The target was a DUF3223 domain-containing protein from Pseudomonadota.

Target sequence: MAKAQPIEIAGHEFARKADALAFMKVMLNRYRPGDIVSTVDGAFLVEALKRHPDATSKIGPGVRNFEVRSADYGTQCFWILRTDGSEERFSYKKCV

Starting antibody Fv, with each chain numbered sequentially: VH: DVKLVESGGGLVKLGGSLKLSCAASGFTSTLAFESWVRQTPEKRLELVATILVGGGLTYHPDTMKGRFTISRDNAKNTLYLQMSSLKSEDTALYYCARTHLASRLIYQYWGQGTTLTVSS VL: DVVMTQTPLSLPVSLGDPASISCRSSQSLLHSDGNNYLHWYLQKPGQSPKLLIYKVSNRASGVPDKFSGSGSGTDFTLKISRVEAEDQGVYFCSQSVTDDVTFGGGTKLEIK

All structures and effects on binding described here came from computational prediction, not from laboratory measurement.

## Mutant 1

What light-chain D99E did to predicted binding was weaken it, so the starting design remained the reference. Asp99, in CDR-L3, lay against target Ser38 and Thr39 and hydrogen-bonded to Thr39, including its backbone. Glutamate kept the charge and all these contacts, so they did not explain the loss. Its longer, more flexible side chain may have been costlier to hold in place.

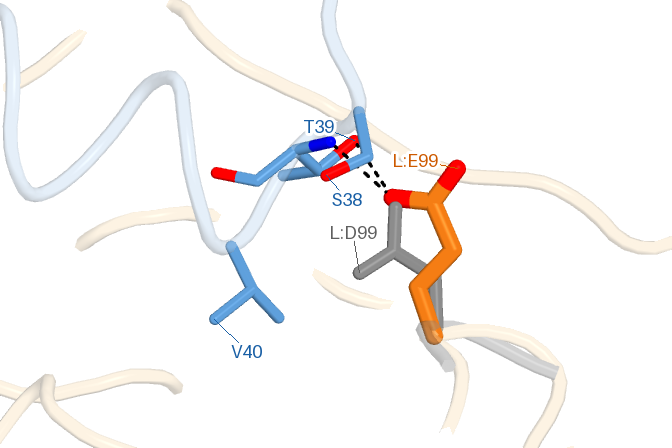
Light-chain D99E near target Ser38, Thr39 and Val40, with the old side chain gray (overlaid on the new pose), the new one orange and target residues blue. These views use one predicted model apiece and draw its polar contacts as dashes; the discussion ignores those that don't recur across predictions.

## Mutant 2

The modelled interaction made by the heavy-chain R104G mutant gained strength, and it became the reference. Position 104, in CDR-H3, only grazed target Val40 as either arginine or glycine, so direct contacts offered no explanation. Removing a bulky, charged side chain that did little at the interface may have let the loop settle more easily.

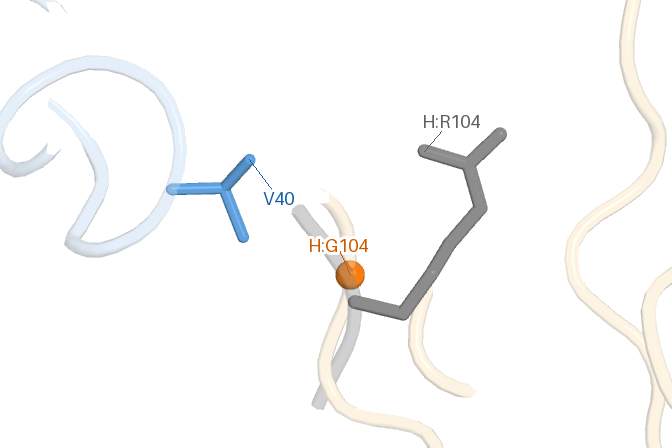
Heavy-chain R104G beside target Val40.

## Mutant 3

The predicted outcome of heavy-chain L52S + L57T for engagement of the target was a large loss. In CDR-H2, Leu52 had rested on target Ala43, which serine hardly reached. Leu57 had spanned helix residues Gly42 and Val46 and strand residues Arg64, Asn65 and Phe66, of which threonine kept only Arg64. Short polar side chains probably left this surface poorly covered, though the two changes could not be judged separately.

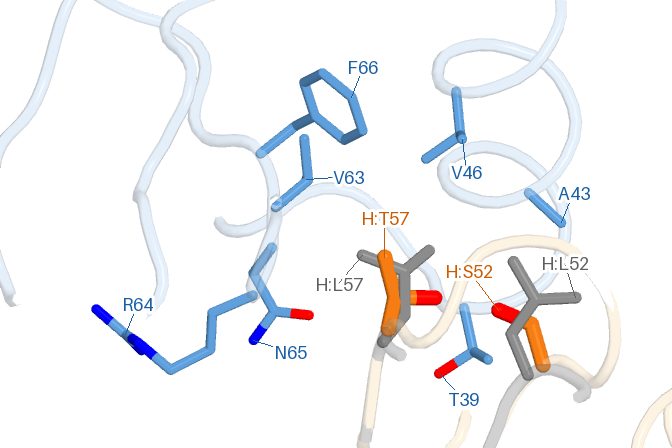
Heavy-chain L52S + L57T with target Ala43, Val46, Arg64, Asn65 and Phe66.

## Mutant 4

Heavy-chain L57Q + A102L was expected to weaken binding sharply. Gln57 only skimmed the target surface that leucine had filled, and lost Phe66 altogether. In CDR-H3, Leu102 pressed against target Ala10 and Ala43, where alanine had made only faint contact with Val40 and Ala43. Heavy-chain Leu105 also met target Val40, and light-chain Asp99 hydrogen-bonded to that residue's backbone. The loss despite these additions suggested a need for hydrophobic packing at position 57.

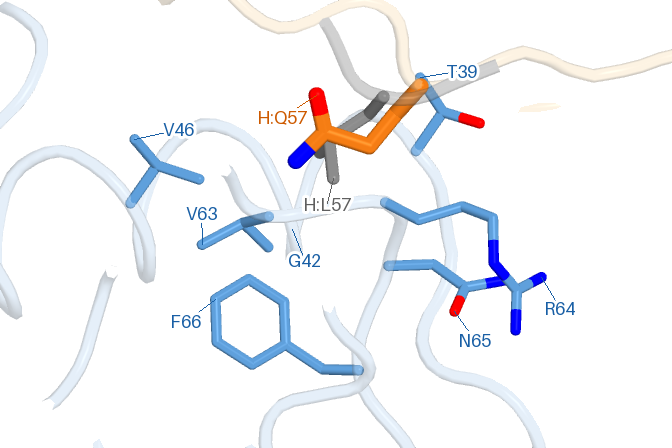
Heavy-chain L57Q among target Gly42, Val46, Val63, Arg64, Asn65 and Phe66.

## Mutant 5

In the presence of heavy-chain F33Y + G55P + L105I, computed binding appeared greatly diminished, and the antibody could not be placed reliably. Phe33, in CDR-H1, had sat against target Thr39 and Val40. Leu105 had brushed the same pair, and Gly55 had brushed Val63. An added hydroxyl, a rigid proline or a branch near the backbone could each have disturbed the fit.

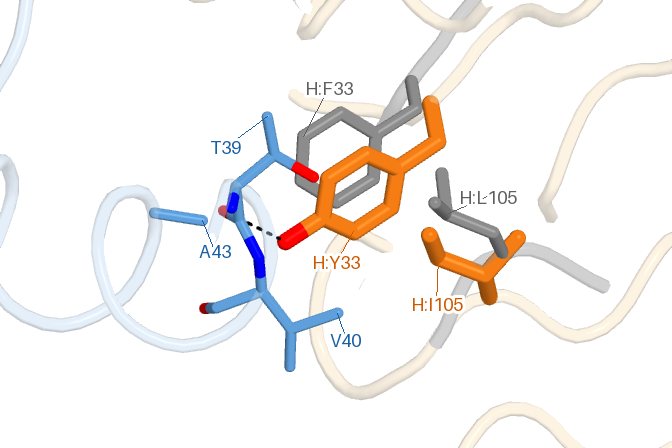
Heavy-chain F33Y and L105I with target Thr39, Val40 and Ala43.

## Mutant 6

The light-chain D99E mutant, now on the R104G background, was predicted to bind the target much worse. Glu99 again preserved the contacts with target Ser38 and Thr39, hydrogen bonds included, and heavy-chain Leu105 gained contact with Val40. The contacts again gave no reason for the loss, but the repeat supported a preference for the shorter acid.

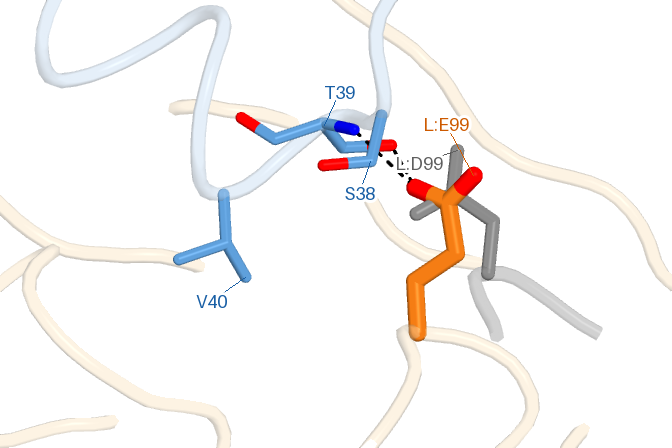
Light-chain D99E beside target Ser38, Thr39 and Val40.

## Mutant 7

What heavy-chain L31D + L52T did to modelled binding was weaken it greatly. Leu31, in CDR-H1, had lain against target Ala10 and Glu47, whereas aspartate kept only a faint touch on Ala10. Thr52 still contacted Ala43, as leucine had. Placing a negative charge near target Glu47 was a plausible cause, though an effect of the threonine could not be excluded.

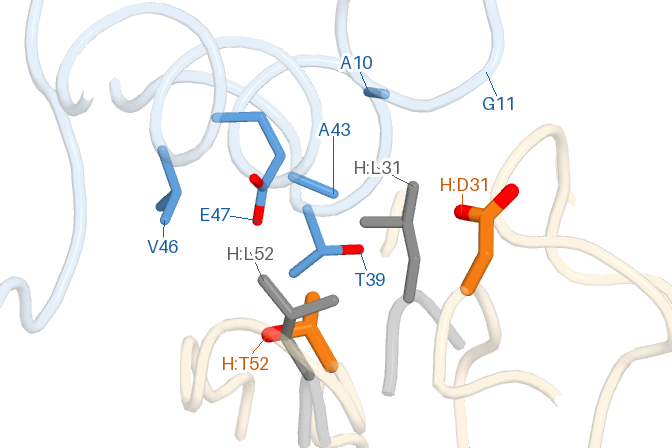
Heavy-chain L31D + L52T with target Ala10, Ala43 and Glu47.

## Mutant 8

The predicted interaction made by the heavy-chain F33V + S103I mutant lost strength against the reference. Val33 held target Thr39 but no longer reached Val40, and Ile103 lost serine's slight contact with Val40. Heavy-chain Leu101 and Leu105 picked up contacts with target Ala43 and Val40, respectively, which may have partly compensated for the missing aromatic ring.

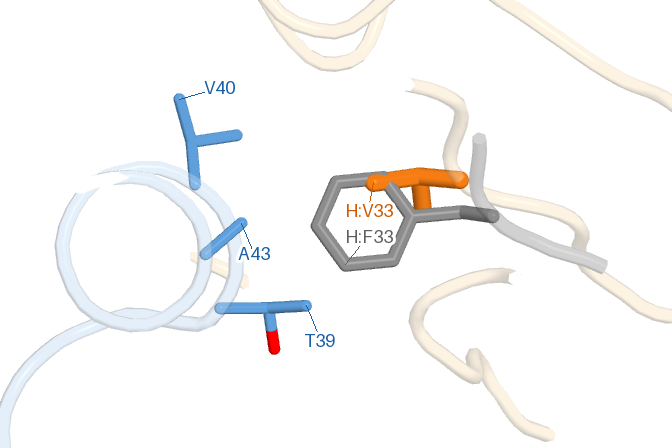
Heavy-chain F33V facing target Thr39, Val40 and Ala43.

## Mutant 9

The computed outcome of heavy-chain F33Y alone was a large loss, with no trustworthy bound arrangement. Tyrosine differs from phenylalanine by just a hydroxyl, so the site by target Thr39 and Val40 may have lacked room or a hydrogen-bond partner for it. This change could by itself have accounted for mutant 5, leaving G55P and L105I unjudged.

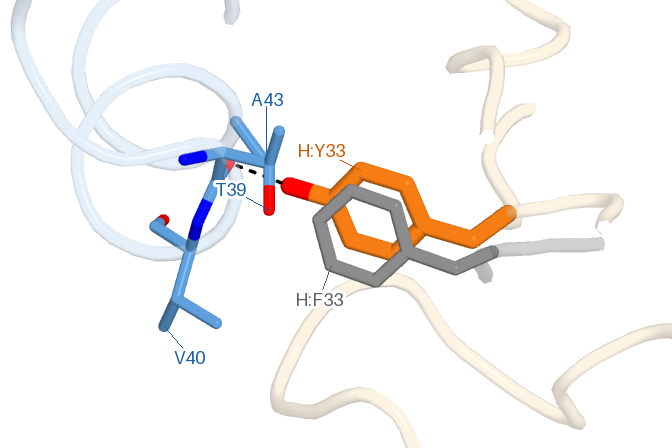
Heavy-chain F33Y by target Thr39, Val40 and Ala43.

## Mutant 10

Heavy-chain L31T + Y59W, together with light-chain D99K, was expected to weaken binding severely, and the complex was too uncertain to read new contacts. Lysine reversed the charge of the residue that had hydrogen-bonded to target Thr39. Tryptophan added bulk where Tyr59 had grazed that same threonine, and Thr31 replaced the leucine against Ala10 and Glu47. Disruption around Thr39 seemed likely, but no single change could be blamed.

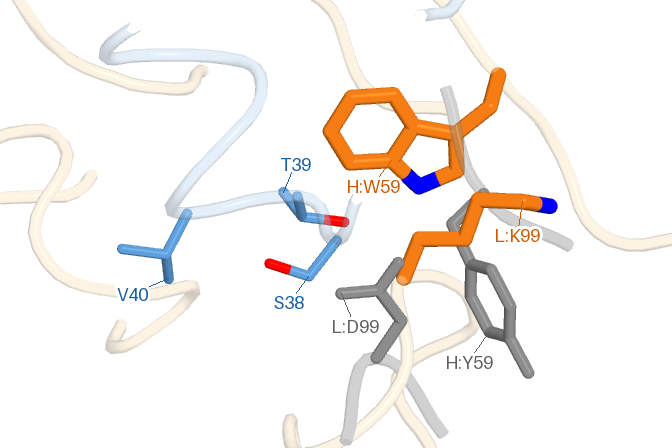
Light-chain D99K and heavy-chain Y59W near target Ser38, Thr39 and Val40.

## Mutant 11

With heavy-chain G56N + light-chain D99E present, predicted binding appeared diminished. Gly56, in CDR-H2, had only brushed target Val63, while asparagine reached Thr83 in another loop. Glu99 kept the usual Ser38 and Thr39 contacts, and heavy-chain Leu105 met Val40. The drop was smaller than for D99E alone on this reference, hinting that Asn56 offset part of it.

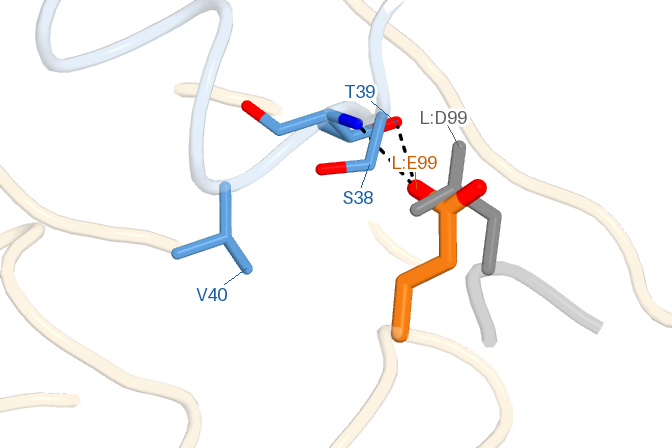
Light-chain D99E with target Ser38, Thr39 and Val40.

## Mutant 12

The heavy-chain L31N mutant was predicted to bind the target about equally, and the reference was kept. Asparagine traded leucine's packing against target Ala10 and Glu47 for light contact with Ala10 and Gly11, while heavy-chain Leu52 gained Val46. Leucine therefore seemed dispensable here. Since asparagine resembles aspartate but is neutral, the result fitted the idea that charge had hurt mutant 7.

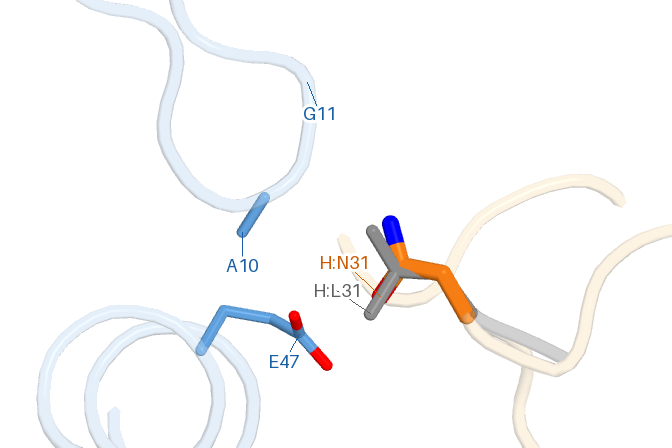
Heavy-chain L31N near target Ala10, Gly11 and Glu47.

## Mutant 13

What heavy-chain F33T did to computed binding was weaken it substantially. Threonine hardly met target Thr39 and lost Val40. A small polar side chain apparently could not replace the broad nonpolar face that phenylalanine presented to this helix.

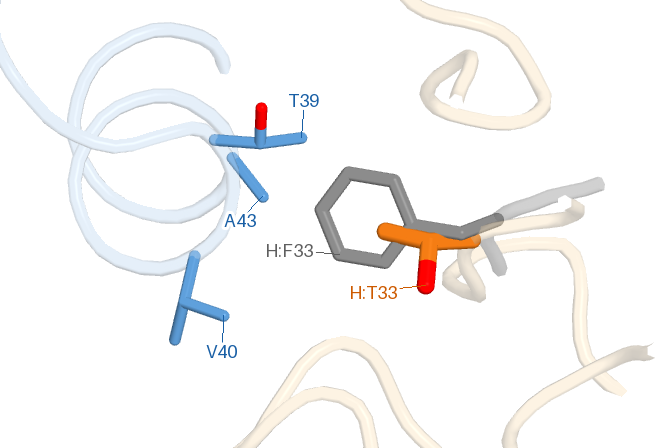
Heavy-chain F33T opposite target Thr39, Val40 and Ala43.

## Mutant 14

The modelled interaction made by the heavy-chain L31G + F33I + light-chain H31Y mutant was far weaker than that of the reference. Heavy-chain Gly31 had no lasting target contact, while Ile33 kept Thr39 and Val40, and Leu105 gained Val40. In CDR-L1, Tyr31 retained histidine's packing against target Arg30 and added hydrogen bonds to Arg30 and Asp41. Those bonds did not rescue the combination, which may have suffered from the bare position 31 in the heavy chain or from isoleucine's different shape.

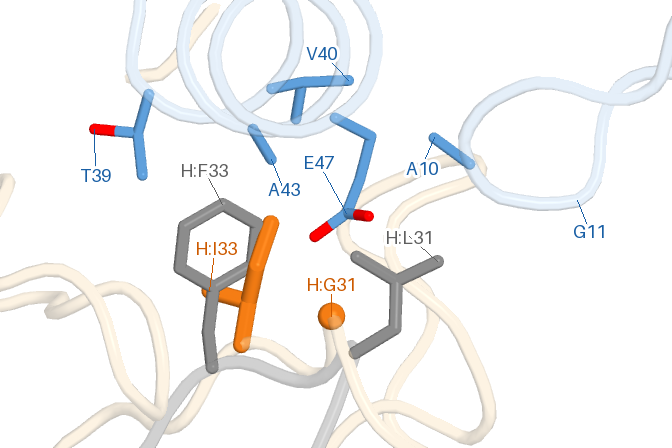
Heavy-chain L31G + F33I with target Ala10, Thr39, Val40 and Glu47.

## Mutant 15

The predicted outcome of heavy-chain T58P + S103G + light-chain D99E was a loss. Thr58 had lightly touched target Thr39, Arg64 and Asn65, and proline kept only Arg64. Gly103 lost the faint Val40 contact, while heavy-chain Leu57 gained Ala43. Glu99 stayed hydrogen-bonded to Thr39 but left Ser38. Given its earlier results, D99E could have explained the decline without either other change being harmful.

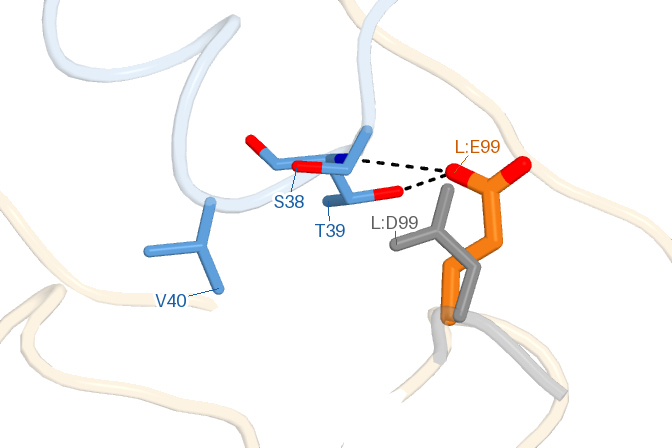
Light-chain D99E next to target Ser38, Thr39 and Val40.

## Mutant 16

Heavy-chain G56N + S103T was expected to strengthen binding, and both changes joined R104G in the new reference. Asn56 again exchanged glycine's slight contact with target Val63 for packing against Thr83. Thr103 lightly touched Ala10 and His12 as well as Val40. Both larger side chains extended the footprint, and mutant 11 had hinted at a benefit from Asn56, but neither was tested alone.

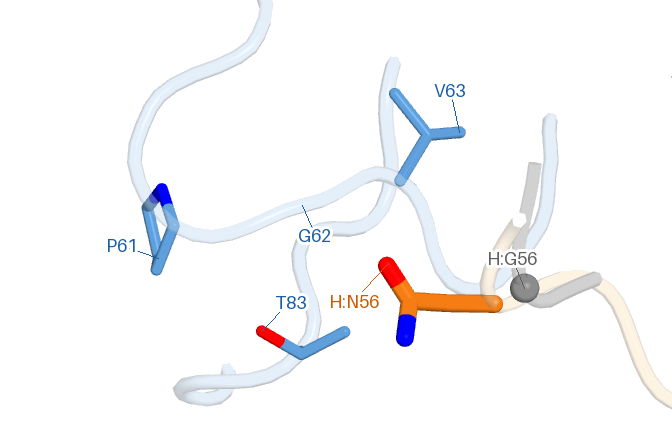
Heavy-chain G56N with target Pro61, Gly62, Val63 and Thr83.

## Mutant 17

In the presence of heavy-chain T30N + L52Y + L101R, modelled binding appeared enhanced, and all three were carried forward. Where Leu52 had contacted only target Ala43, tyrosine lay along Ala43, Val46 and Glu47 and hydrogen-bonded to Glu47. A ring with a polar tip plausibly suited this helix face, where nonpolar residues adjoin an acid.

In CDR-H3, Arg101 hydrogen-bonded to the backbone of target Gly11, whereas leucine had made no persistent contact. The backbone of heavy-chain Gly54 also gained a hydrogen bond to target Lys50. Position 30 stayed off the target before and after. The contacts pointed to Tyr52 and Arg101, though their shares were unresolved.

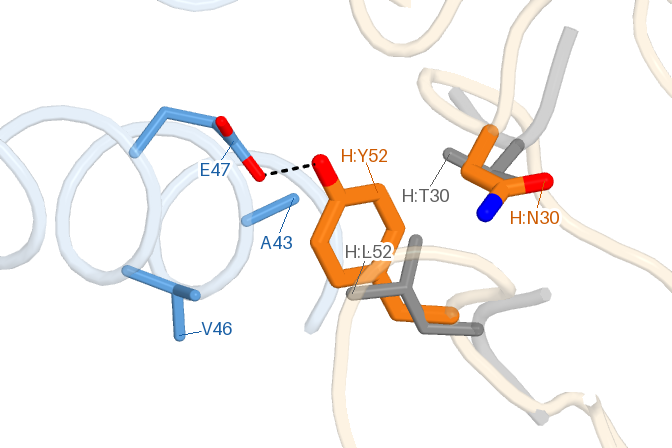
Heavy-chain L52Y and T30N with target Ala43, Val46 and Glu47.

## Mutant 18

The heavy-chain F33L + L57F + Y59F mutant was predicted to bind the target worse than the reference. Leu33 kept target Thr39 and Val40 but lost Ala43. Phe57 stayed on Gly42, Ala43 and Val46 and added Thr39 and Arg64, but gave up leucine's contacts with Val63, Asn65 and Phe66 and its backbone hydrogen bond to Val63. The bond from heavy-chain Gly54 to target Lys50 also disappeared, while Phe59 grazed Thr39 as tyrosine had. The larger ring at position 57 may have shifted CDR-H2.

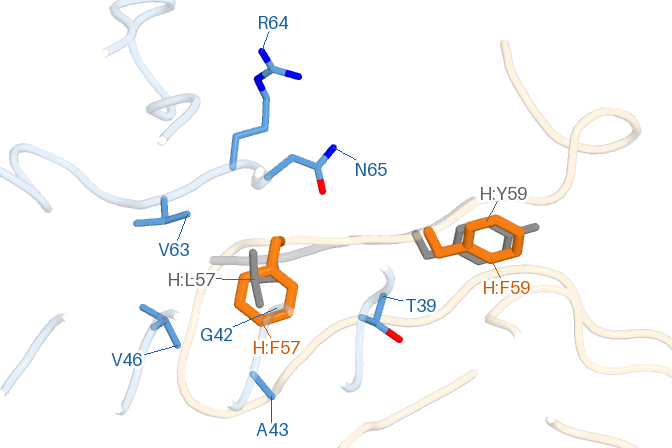
Heavy-chain L57F + Y59F with target Thr39, Gly42, Ala43, Val46, Val63, Arg64 and Asn65.

## What the target wanted

The best design was mutant 17, carrying heavy-chain T30N + L52Y + G56N + L101R + S103T + R104G. It had a confidently modelled interface and was predicted to bind far better than the starting design.

Final sequence: VH: DVKLVESGGGLVKLGGSLKLSCAASGFTSNLAFESWVRQTPEKRLELVATIYVGGNLTYHPDTMKGRFTISRDNAKNTLYLQMSSLKSEDTALYYCARTHRATGLIYQYWGQGTTLTVSS VL: DVVMTQTPLSLPVSLGDPASISCRSSQSLLHSDGNNYLHWYLQKPGQSPKLLIYKVSNRASGVPDKFSGSGSGTDFTLKISRVEAEDQGVYFCSQSVTDDVTFGGGTKLEIK

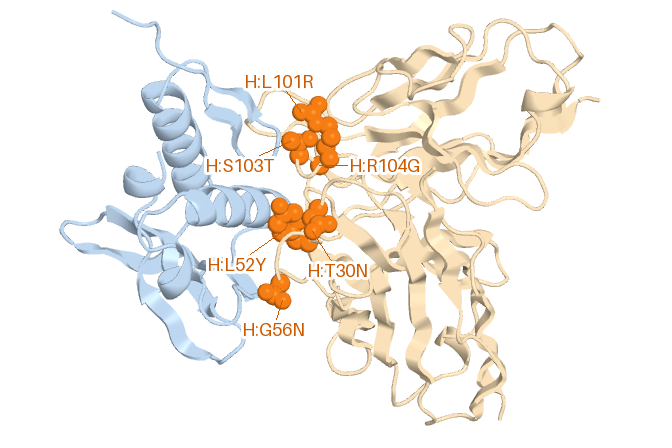
The final complex, with the target pale blue, the binder pale orange and side chains that differ from the start as orange spheres.

The predictions favored close packing along the target helix from Thr39 to Lys50. Heavy-chain Phe33 covered Thr39, Val40 and Ala43, and Leu57 bridged the helix to Val63, Asn65 and Phe66. Every mutant that replaced either did worse, although position 57 was never changed alone. Heavy-chain Tyr52 added ring packing and a hydrogen bond to Glu47, and light-chain Asp99 supplied a short acid at Thr39.

Around this core, the favored design had heavy-chain Asn56 against target Thr83, Thr103 against His12 and Leu105 against Val40, with hydrogen bonds from Arg101 to Gly11 and from Gly54 to Lys50. Light-chain His31 and Ser32 engaged target Arg30. Glycine was preferred to arginine at heavy-chain 104, and heavy-chain 31 accepted leucine or neutral asparagine.

The predictions argued most clearly against tyrosine or threonine at heavy-chain 33 and glutamate at light-chain 99. With less certainty, they also discouraged polar or aromatic replacements at heavy-chain 57, small polar residues at 52, and an acid at 31 near target Glu47.